The target was a bacterial alpha-galactosidase, with this sequence: MWRTTGDITDKWKGKHSYSWGVSSIVDMNEPLWPYAGPGHWNDPDMLEVGNGGLTDEEYRSHFSLWAMMASPLIAGNDVAAMSQATRDILLNREVIAVDQDPLGVQGHRVRRDGDLEVWSKPLADGGRAVTLWNRGETRARITAEWAALGLPASVKLKVRDLWAHRDLGSSSRQFASQVAPHGVTMIRLKP

The binder started as: GKKEYEVDVDEDDDILTITTSVNGVSEELSRRLKNPDRAILIIVRFPKGSLSDDDSSLSVSSSTGDVSASTLSDDDDNPIVILTYKPKKS

Co-folded model of the target and the binder:
Amino acid sequence: MWRTTGDITDKWKGKHSYSWGVSSIVDMNEPLWPYAGPGHWNDPDMLEVGNGGLTDEEYRSHFSLWAMMASPLIAGNDVAAMSQATRDILLNREVIAVDQDPLGVQGHRVRRDGDLEVWSKPLADGGRAVTLWNRGETRARITAEWAALGLPASVKLKVRDLWAHRDLGSSSRQFASQVAPHGVTMIRLKP
Amino acid sequence: GKKEYEVDVDEDDDILTITTSVNGVSEELSRRLKNPDRAILIIVRFPKGSLSDDDSSLSVSSSTGDVSASTLSDDDDNPIVILTYKPKKS
């Protein structure tokens, strides 16, 4: 393992002494996406989910982005003391399945509009995992266009929300969601 | 067919090494630990049908600590196993 980010800390962003907040670690690891693959994953450091420095919304964002980046899922949690909210995040099998998808391709940012980002990860079934990430301080609508995902605009795809555990029907051209500050909407697009 | 899955979790000089083997064929992941005295949770997804009711087996072990496994896969063919590693002090 020849590339690492700086050390993570249980803060949202920026440098804190000799460590970096979650969103800053994401910015260090994202550009490395072309070099990741089976047996040679990029390592953005430990999961901080449930360690107390962030909100549950921020922890869902944290876990979602680690899954989009095909990161090792390793956490320093006390299993006996985990809250139900922490369990619901760390043990979300639909998000874990994205992280460990057998295609083995790290996802990356495909659109950035200020603090509003769209992330895409190609999956073995020919579909995509998509994360709409609001890094800003106000609720905002984020749109993922099929063209930005490398898909024909006319293709009709089944949409599933991975945090709500709910099918949202089929869509073509685009998908959009209102996203809370520091939050995500994470969907899977299936052919 | 019978498949033997082995997961070894070992720590040396604050480096956690996770070795996953299937019928003797191994993969390795290493990570430097920030807090080496803490329990570590590791989430692993196995191939479809790999821990079903056939003659397949999963064993987990550690030479440097206590490791246990629990399964998180009630309705999926790709089982997810949660490994908990607790290092032994000194």
């Amino acid at each position: 393992m020849w590339r690492t980010t700086g050390d993570i800390t249980d803060k949202w962003k920026g440098k804190h002494s000799y460590s970096w907040g979650v969103s800053s670690i994401v910015d260090m690891n994202e550009p490395l996406w072309p070099y990741a693959g089976p047996g040679h994953w990029n390592d953005p450091d430990m999961l901080e989910v449930g360690n107390g420095g962030l909100t549950d919304e921020e922890y869902r964002s944290h876990f979602s982005l680690w899954a989009m980046m095909a990161s090792p899922l390793i956490a320093g949690n006390d299993v006996a003391a985990m809250s139900q909210a922490t369990r619901d995040i760390l043990l979300n099998r639909e998000v874990i399945a994205v992280d460990q998808d057998p295609l083995g391709v790290q996802g990356h940012r495909v659109r950035r509009d200020g603090d509003l980002e769209v992330w895409s990860k190609p999956l073995a079934d020919g579909g995509r995992a998509v994360t709409l990430w609001n890094r800003g301080e106000t609720r905002a609508r984020i749109t993922a266009e099929w063209a930005a995902l490398g898909l024909p605009a006319s293709v009709k795809l089944k949409v599933r929300d991975l945090w709500a555990h709910r099918d949202l029907g089929s869509s073509s051209r685009q998908f959009a969601s209102q996203v809370a500050p520091h939050g995500v909407t994470m969907i899977r697009l299936k052919p | 067919g019978k498949k033997e899955y082995e997961v070894d979790v070992d720590e040396d000089d604050d480096i956690l090494t996770i070795t996953t083997s299937v019928n003797g064929v191994s993969e390795e992941l290493s990570r430097r630990l920030k807090n080496p005295d803490r329990a570590i949770l590791i989430i692993v997804r196995f191939p479809k049908g790999s821990l079903s009711d056939d003659d397949s087996s999963l064993s987990v072990s550690s030479s440097t600590g206590d490791v246990s496994a629990s399964t998180l896969s009630d309705d999926d063919d790709n089982p997810i196993v949660i490994l908990t590693y607790k290092p032994k002090k000194s």

All structures and effects on binding described here were computed, and none has been tested by experiment.

The first trial made the replacement L72→A in the binder's sixth strand, where the leucine had rested against target L91. The modelled interface held steady, and the starting design remained the incumbent, the best so far. The alanine lay against target R93, while binder D74 picked up target A97, so the leucine's bulk appeared dispensable.

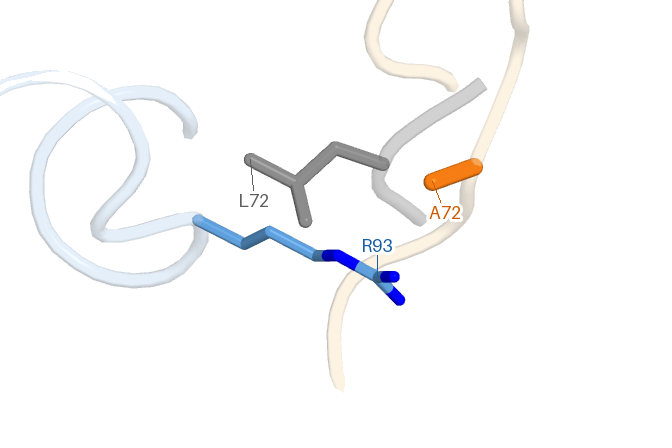
L72→A beside target R93, with the old binder laid onto the new pose, the old side chain gray, the new one orange and the target blue. Only one of the repeated predictions is pictured each time, with dashes for its possible hydrogen bonds; the text follows the consensus of the predictions, so the two can differ.

Trial 2 combined R38→S, N78→D and I80→V. The loop arginine had hydrogen-bonded to the backbone of target G76; in strand 7, the asparagine had no lasting contact and the isoleucine touched target R93 and I96. There was little change in the modelled interface, and the incumbent stayed. The serine only grazed target G76, the aspartate found no partner, and the valine kept target I96. New contacts, including a salt bridge from binder D74 to target R93, may have offset the losses.

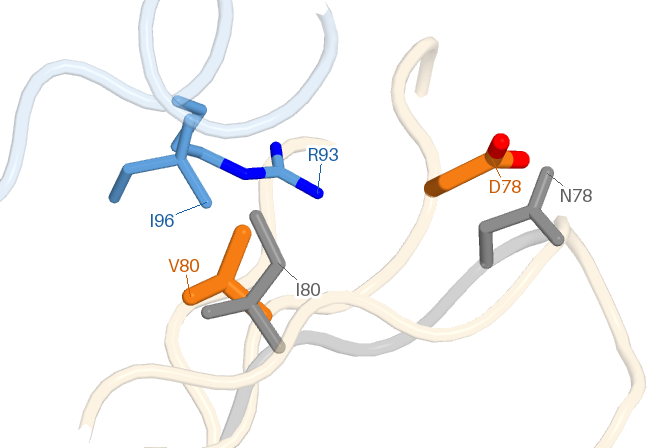
I80→V and N78→D, with target R93 and I96.

In trial 3 came L29→G, L41→V and S73→T. Binder L29, in strand 3, had leaned on target I74. Binder L41, in strand 4, had paired backbones with target A75 and touched A75 and L90, while the serine skimmed target R93. The modelled interface deteriorated, and the set was dropped. The binder could no longer be placed reliably. Trimming two hydrophobic side chains was a plausible cause, though no single replacement could be blamed.

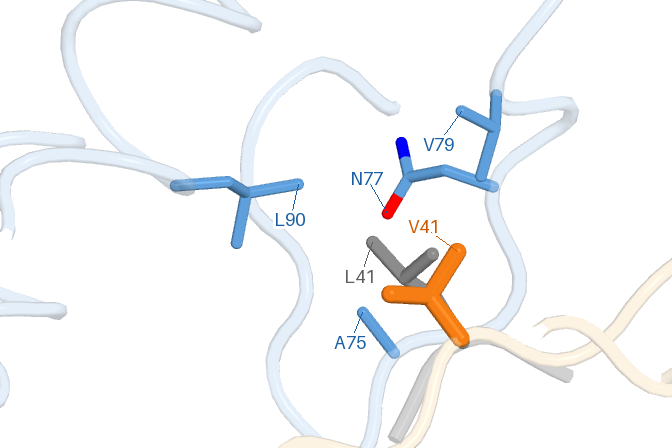
L41→V among target A75, N77, V79 and L90.

Trial 4 changed only that leucine beside target A75 and L90, with L41→D. This too made the modelled interface deteriorate, leaving the incumbent in place. Again no dependable binding arrangement emerged, perhaps because a charge is costly to bury among nonpolar groups and aspartate suits strands poorly.

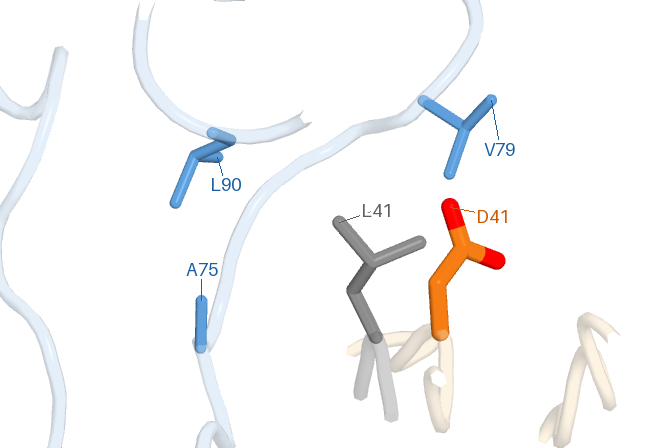
L41→D laid onto the earlier design's pose, with target A75, V79 and L90.

Trial 5 made the replacement L29→Y, where the leucine had touched target I74. The modelled interface improved greatly, and this design became the incumbent. The tyrosine kept target I74, reached M1 and D43, and hydrogen-bonded to D43. Its broad ring and polar hydroxyl probably suited this partly greasy, partly acidic patch. The gain came even though binder R31 and K34 lost their salt bridges to target D43 and E48.

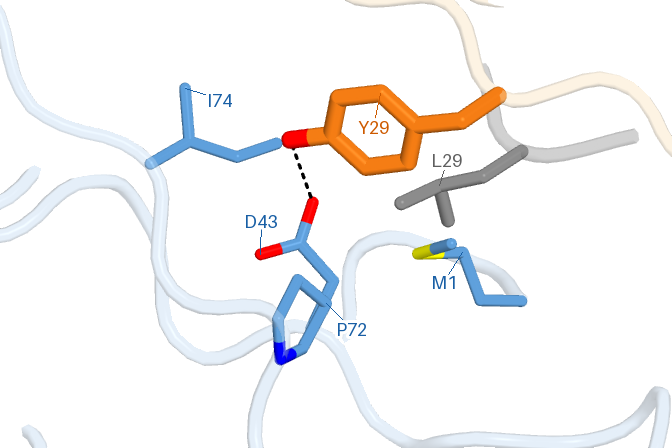
L29→Y with target M1, D43, P72 and I74.

On that background, trial 6 introduced R31→Q, S73→A and D74→S. The arginine had bridged to target D45 and touched M46, close to the like charge of target R3. The serine had brushed target R93, with which the aspartate formed a salt bridge. The modelled interface came out about level, and nothing was kept. Binder Q31 hydrogen-bonded to target D45 and retained M46; binder A73 bonded through its backbone to target R93, which the new serine scarcely reached. Relief of repulsion may have balanced the lost salt bridges.

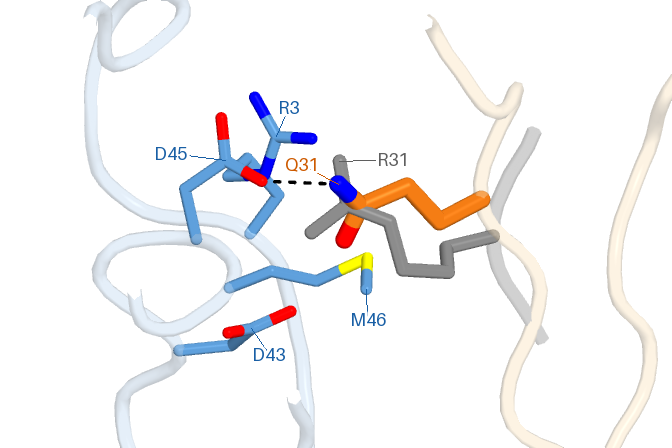
R31→Q with target R3, D43, D45 and M46.

Trial 7, K86→N, replaced a strand 7 lysine that formed a salt bridge with target D78. The modelled interface was essentially unchanged, so the incumbent stood. The asparagine made no consistent contact, suggesting that this charge pair had contributed little.

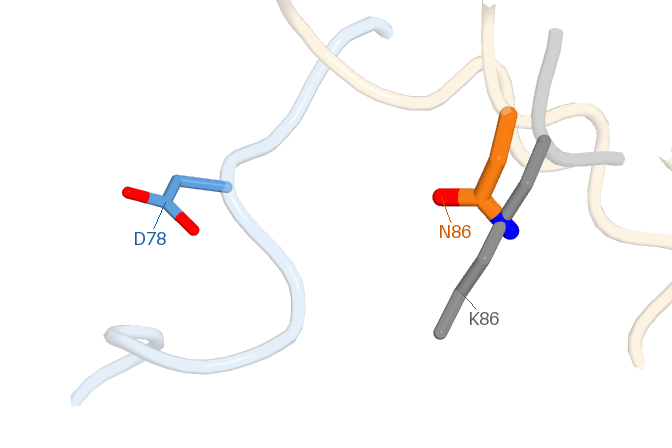
K86→N and target D78.

Trial 8 was L41→Q. In the incumbent, this leucine paired backbones with target A75 and rested on V79. The result was a deterioration of the modelled interface, and the leucine stayed. Glutamine preserved both contacts and added a hydrogen bond to the backbone of target N77, although binder I42 lost target I74. The extra bond probably did not repay the cost of drawing a polar amide out of water.

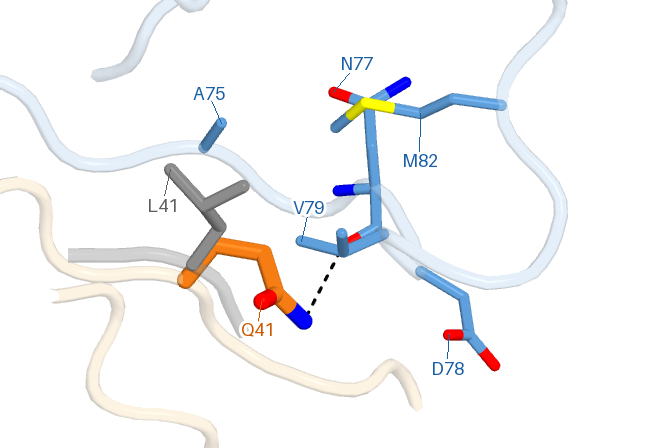
L41→Q among target A75, N77, D78, V79 and M82.

Trial 9 brought together E27→Q, L33→N and I42→V. The glutamate had grazed target G39, the loop leucine had covered target M46, and the isoleucine had lain on target I74. The modelled interface deteriorated sharply, and all were discarded. The glutamine settled against G39 and the valine still met I74, but the asparagine let go of M46. Lost hydrophobic coverage was a likely contributor, though the replacements were not tested separately.

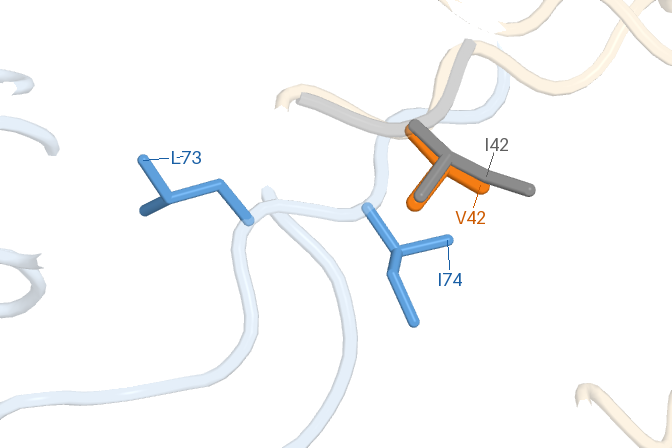
I42→V beside target L73 and I74.

Next, trial 10 made L16→F, L33→F and I43→V. The leucines had skimmed target I74 and rested on target M46, respectively. Binder I43, in strand 4, had made backbone hydrogen bonds to target L73 and Q100 and nestled against L73 and I96. A large deterioration of the modelled interface followed, and the incumbent held. Binder F16 had no stable contact, while F33 kept target M46. The valine held target L73 but lost I96 and Q100. Its shorter reach may have mattered, as may the bulk of the new rings.

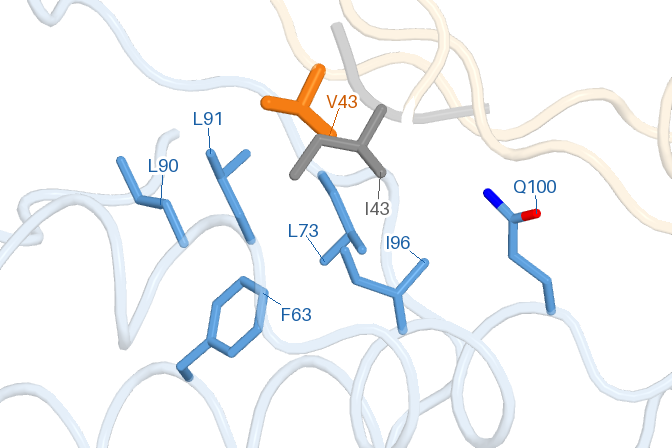
I43→V with target F63, L73, L90, L91, I96 and Q100.

Trial 11 tested S73→D, at the strand 6 serine that only brushed target R93. The modelled interface neither gained nor lost appreciably, and serine was retained. The aspartate stayed just as marginal to R93; an opposite charge nearby was apparently not enough to create a salt bridge.

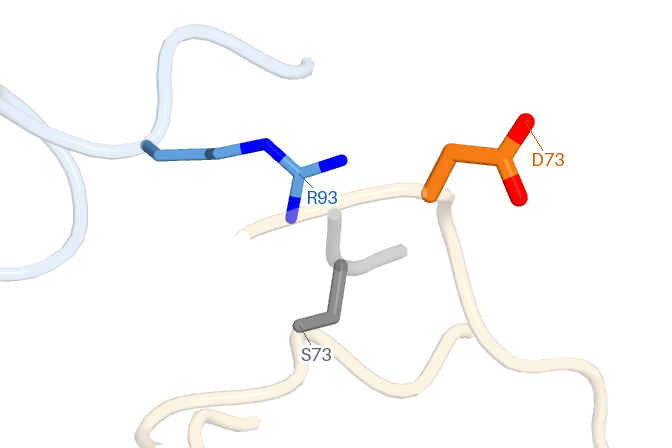
S73→D near target R93, with the old binder laid onto the new pose.

Trial 12 combined A39→P, S73→K and P87→R. The loop alanine had paired backbones with target N77 and touched D78, the serine had grazed target R93, and the proline had no regular partner. The modelled interface improved, and all three passed into a new incumbent. Binder P39 kept the alanine's contacts, K73 made a backbone hydrogen bond to target R93, and binder R87 remained unengaged. Elsewhere, binder E27 engaged target G39, and binder Y29 reached target P72. Proline may have stiffened the loop in a useful shape, but the credit belonged to the set.

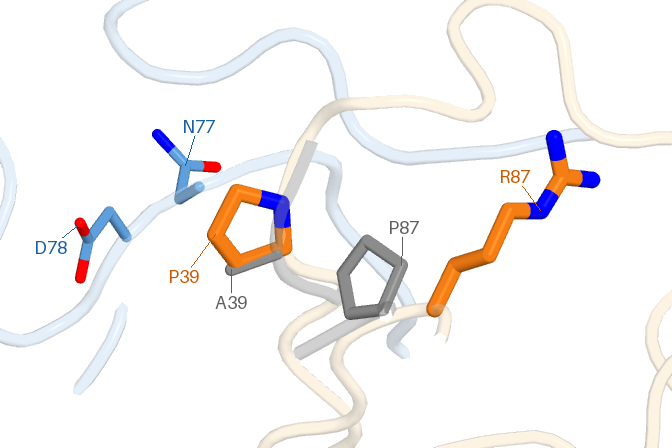
A39→P and P87→R, with target N77 and D78.

From there, trial 13 made E28→R, K34→R and L41→V. The glutamate had hardly touched target M1, and the loop lysine had bonded to the backbone of target I8 and bridged to E48. The leucine had paired with target A75 and contacted V79 and M82. The modelled interface deteriorated, so none was adopted. Binder R28 made no lasting contact, and R34 switched to target D7 and D45, near the positive target R3. The valine kept target A75 and V79 and met N77, but lost M82. That fitted a preference for leucine's length, without isolating it.

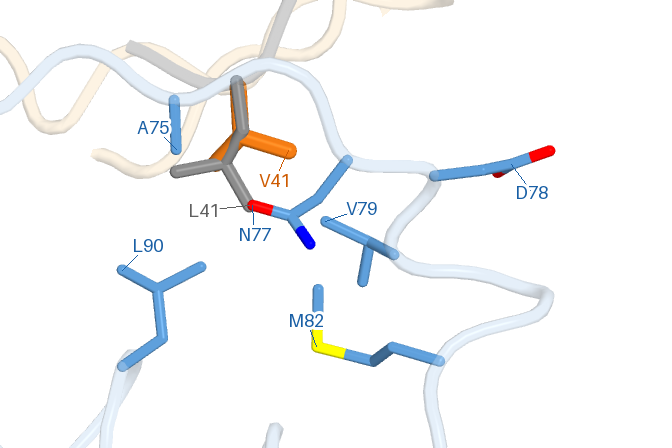
L41→V with target A75, N77, D78, V79, M82 and L90.

Trial 14, V44→G, altered the loop just after strand 4, where the valine's backbone hydrogen-bonded to target Q100. With glycine the modelled interface deteriorated, and the incumbent remained. The bond gave way to a glancing contact, and binder K34 lost its salt bridge to target E48, although binder R45 now bonded to target Q100. Glycine's flexibility may have loosened the end of the strand.

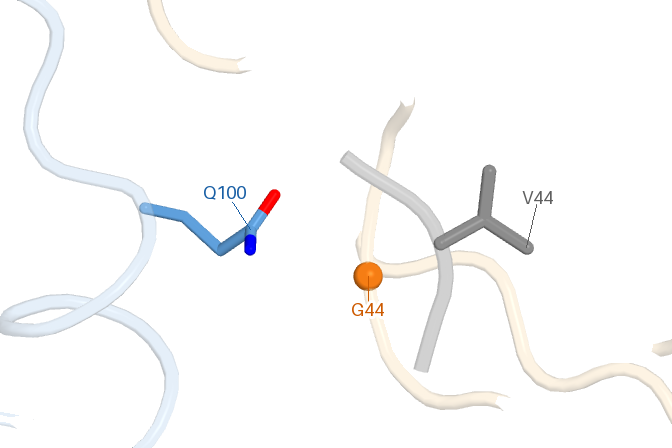
V44→G beside target Q100.

Trial 15 replaced the same valine, bonded to target Q100, with V44→E. Here the modelled interface deteriorated severely, and the replacement was rejected. The glutamate scarcely reached Q100, though its neighbours bonded there, and binder Y29 lost its hydrogen bond and packing with target D43. The added charge may have shifted the binder enough to disturb the tyrosine.

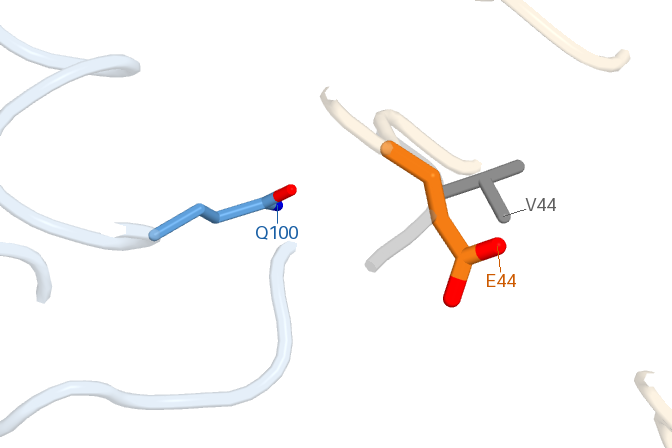
V44→E beside target Q100.

Trial 16 made V44→A, again at the valine whose backbone held target Q100. This left the modelled interface much as it was, and valine stayed. Alanine preserved the backbone bond. Taken with glycine and glutamate, it suggested that a small nonpolar side chain was enough to keep this backbone in position.

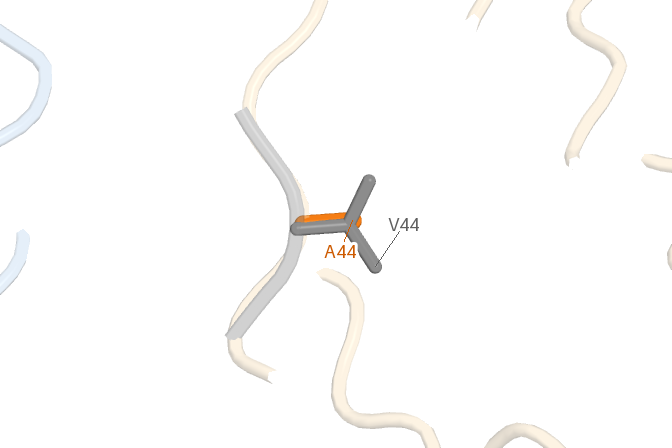
V44→A, with no target residue close enough to be drawn.

The best design overall came from trial 12 and carried L29→Y, A39→P, S73→K and P87→R. Its modelled interface was confidently predicted and greatly improved over the start. Its sequence was: GKKEYEVDVDEDDDILTITTSVNGVSEEYSRRLKNPDRPILIIVRFPKGSLSDDDSSLSVSSSTGDVSASTLKDDDDNPIVILTYKRKKS

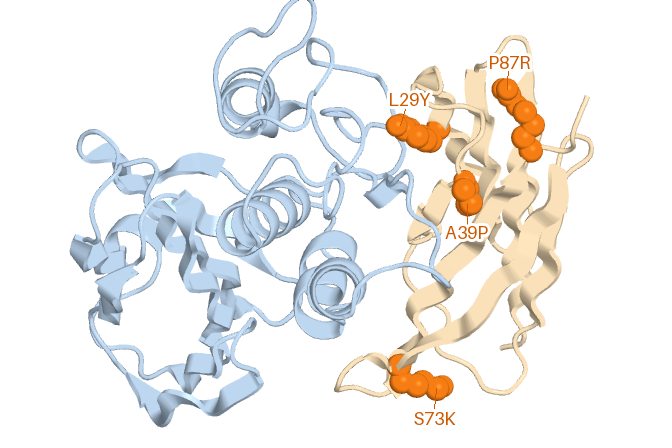
The whole final complex, with the target pale blue, the binder pale orange and side chains that differ from the start as orange spheres.

For this target, the predictions favored a binder strand that paired backbones with target L73 and A75 and carried large aliphatic side chains. Binder L41 lay against target V79 and M82, binder I42 against target I74, and binder I43 against target F63, L73 and I96. The clearest gain came from tyrosine at binder position 29, spanning target I74 and D43. Around this core, the predictions favored valine or alanine at binder position 44, and P39, K73 and R87 as a group, while binder positions 72 and 86 tolerated the changes tried. They argued against aspartate or glutamine at binder position 41 and glycine or glutamate at 44. Less certainly, since these were only tried in combination, they also argued against glycine at 29 and against shortening 41, 42 or 43 to valine.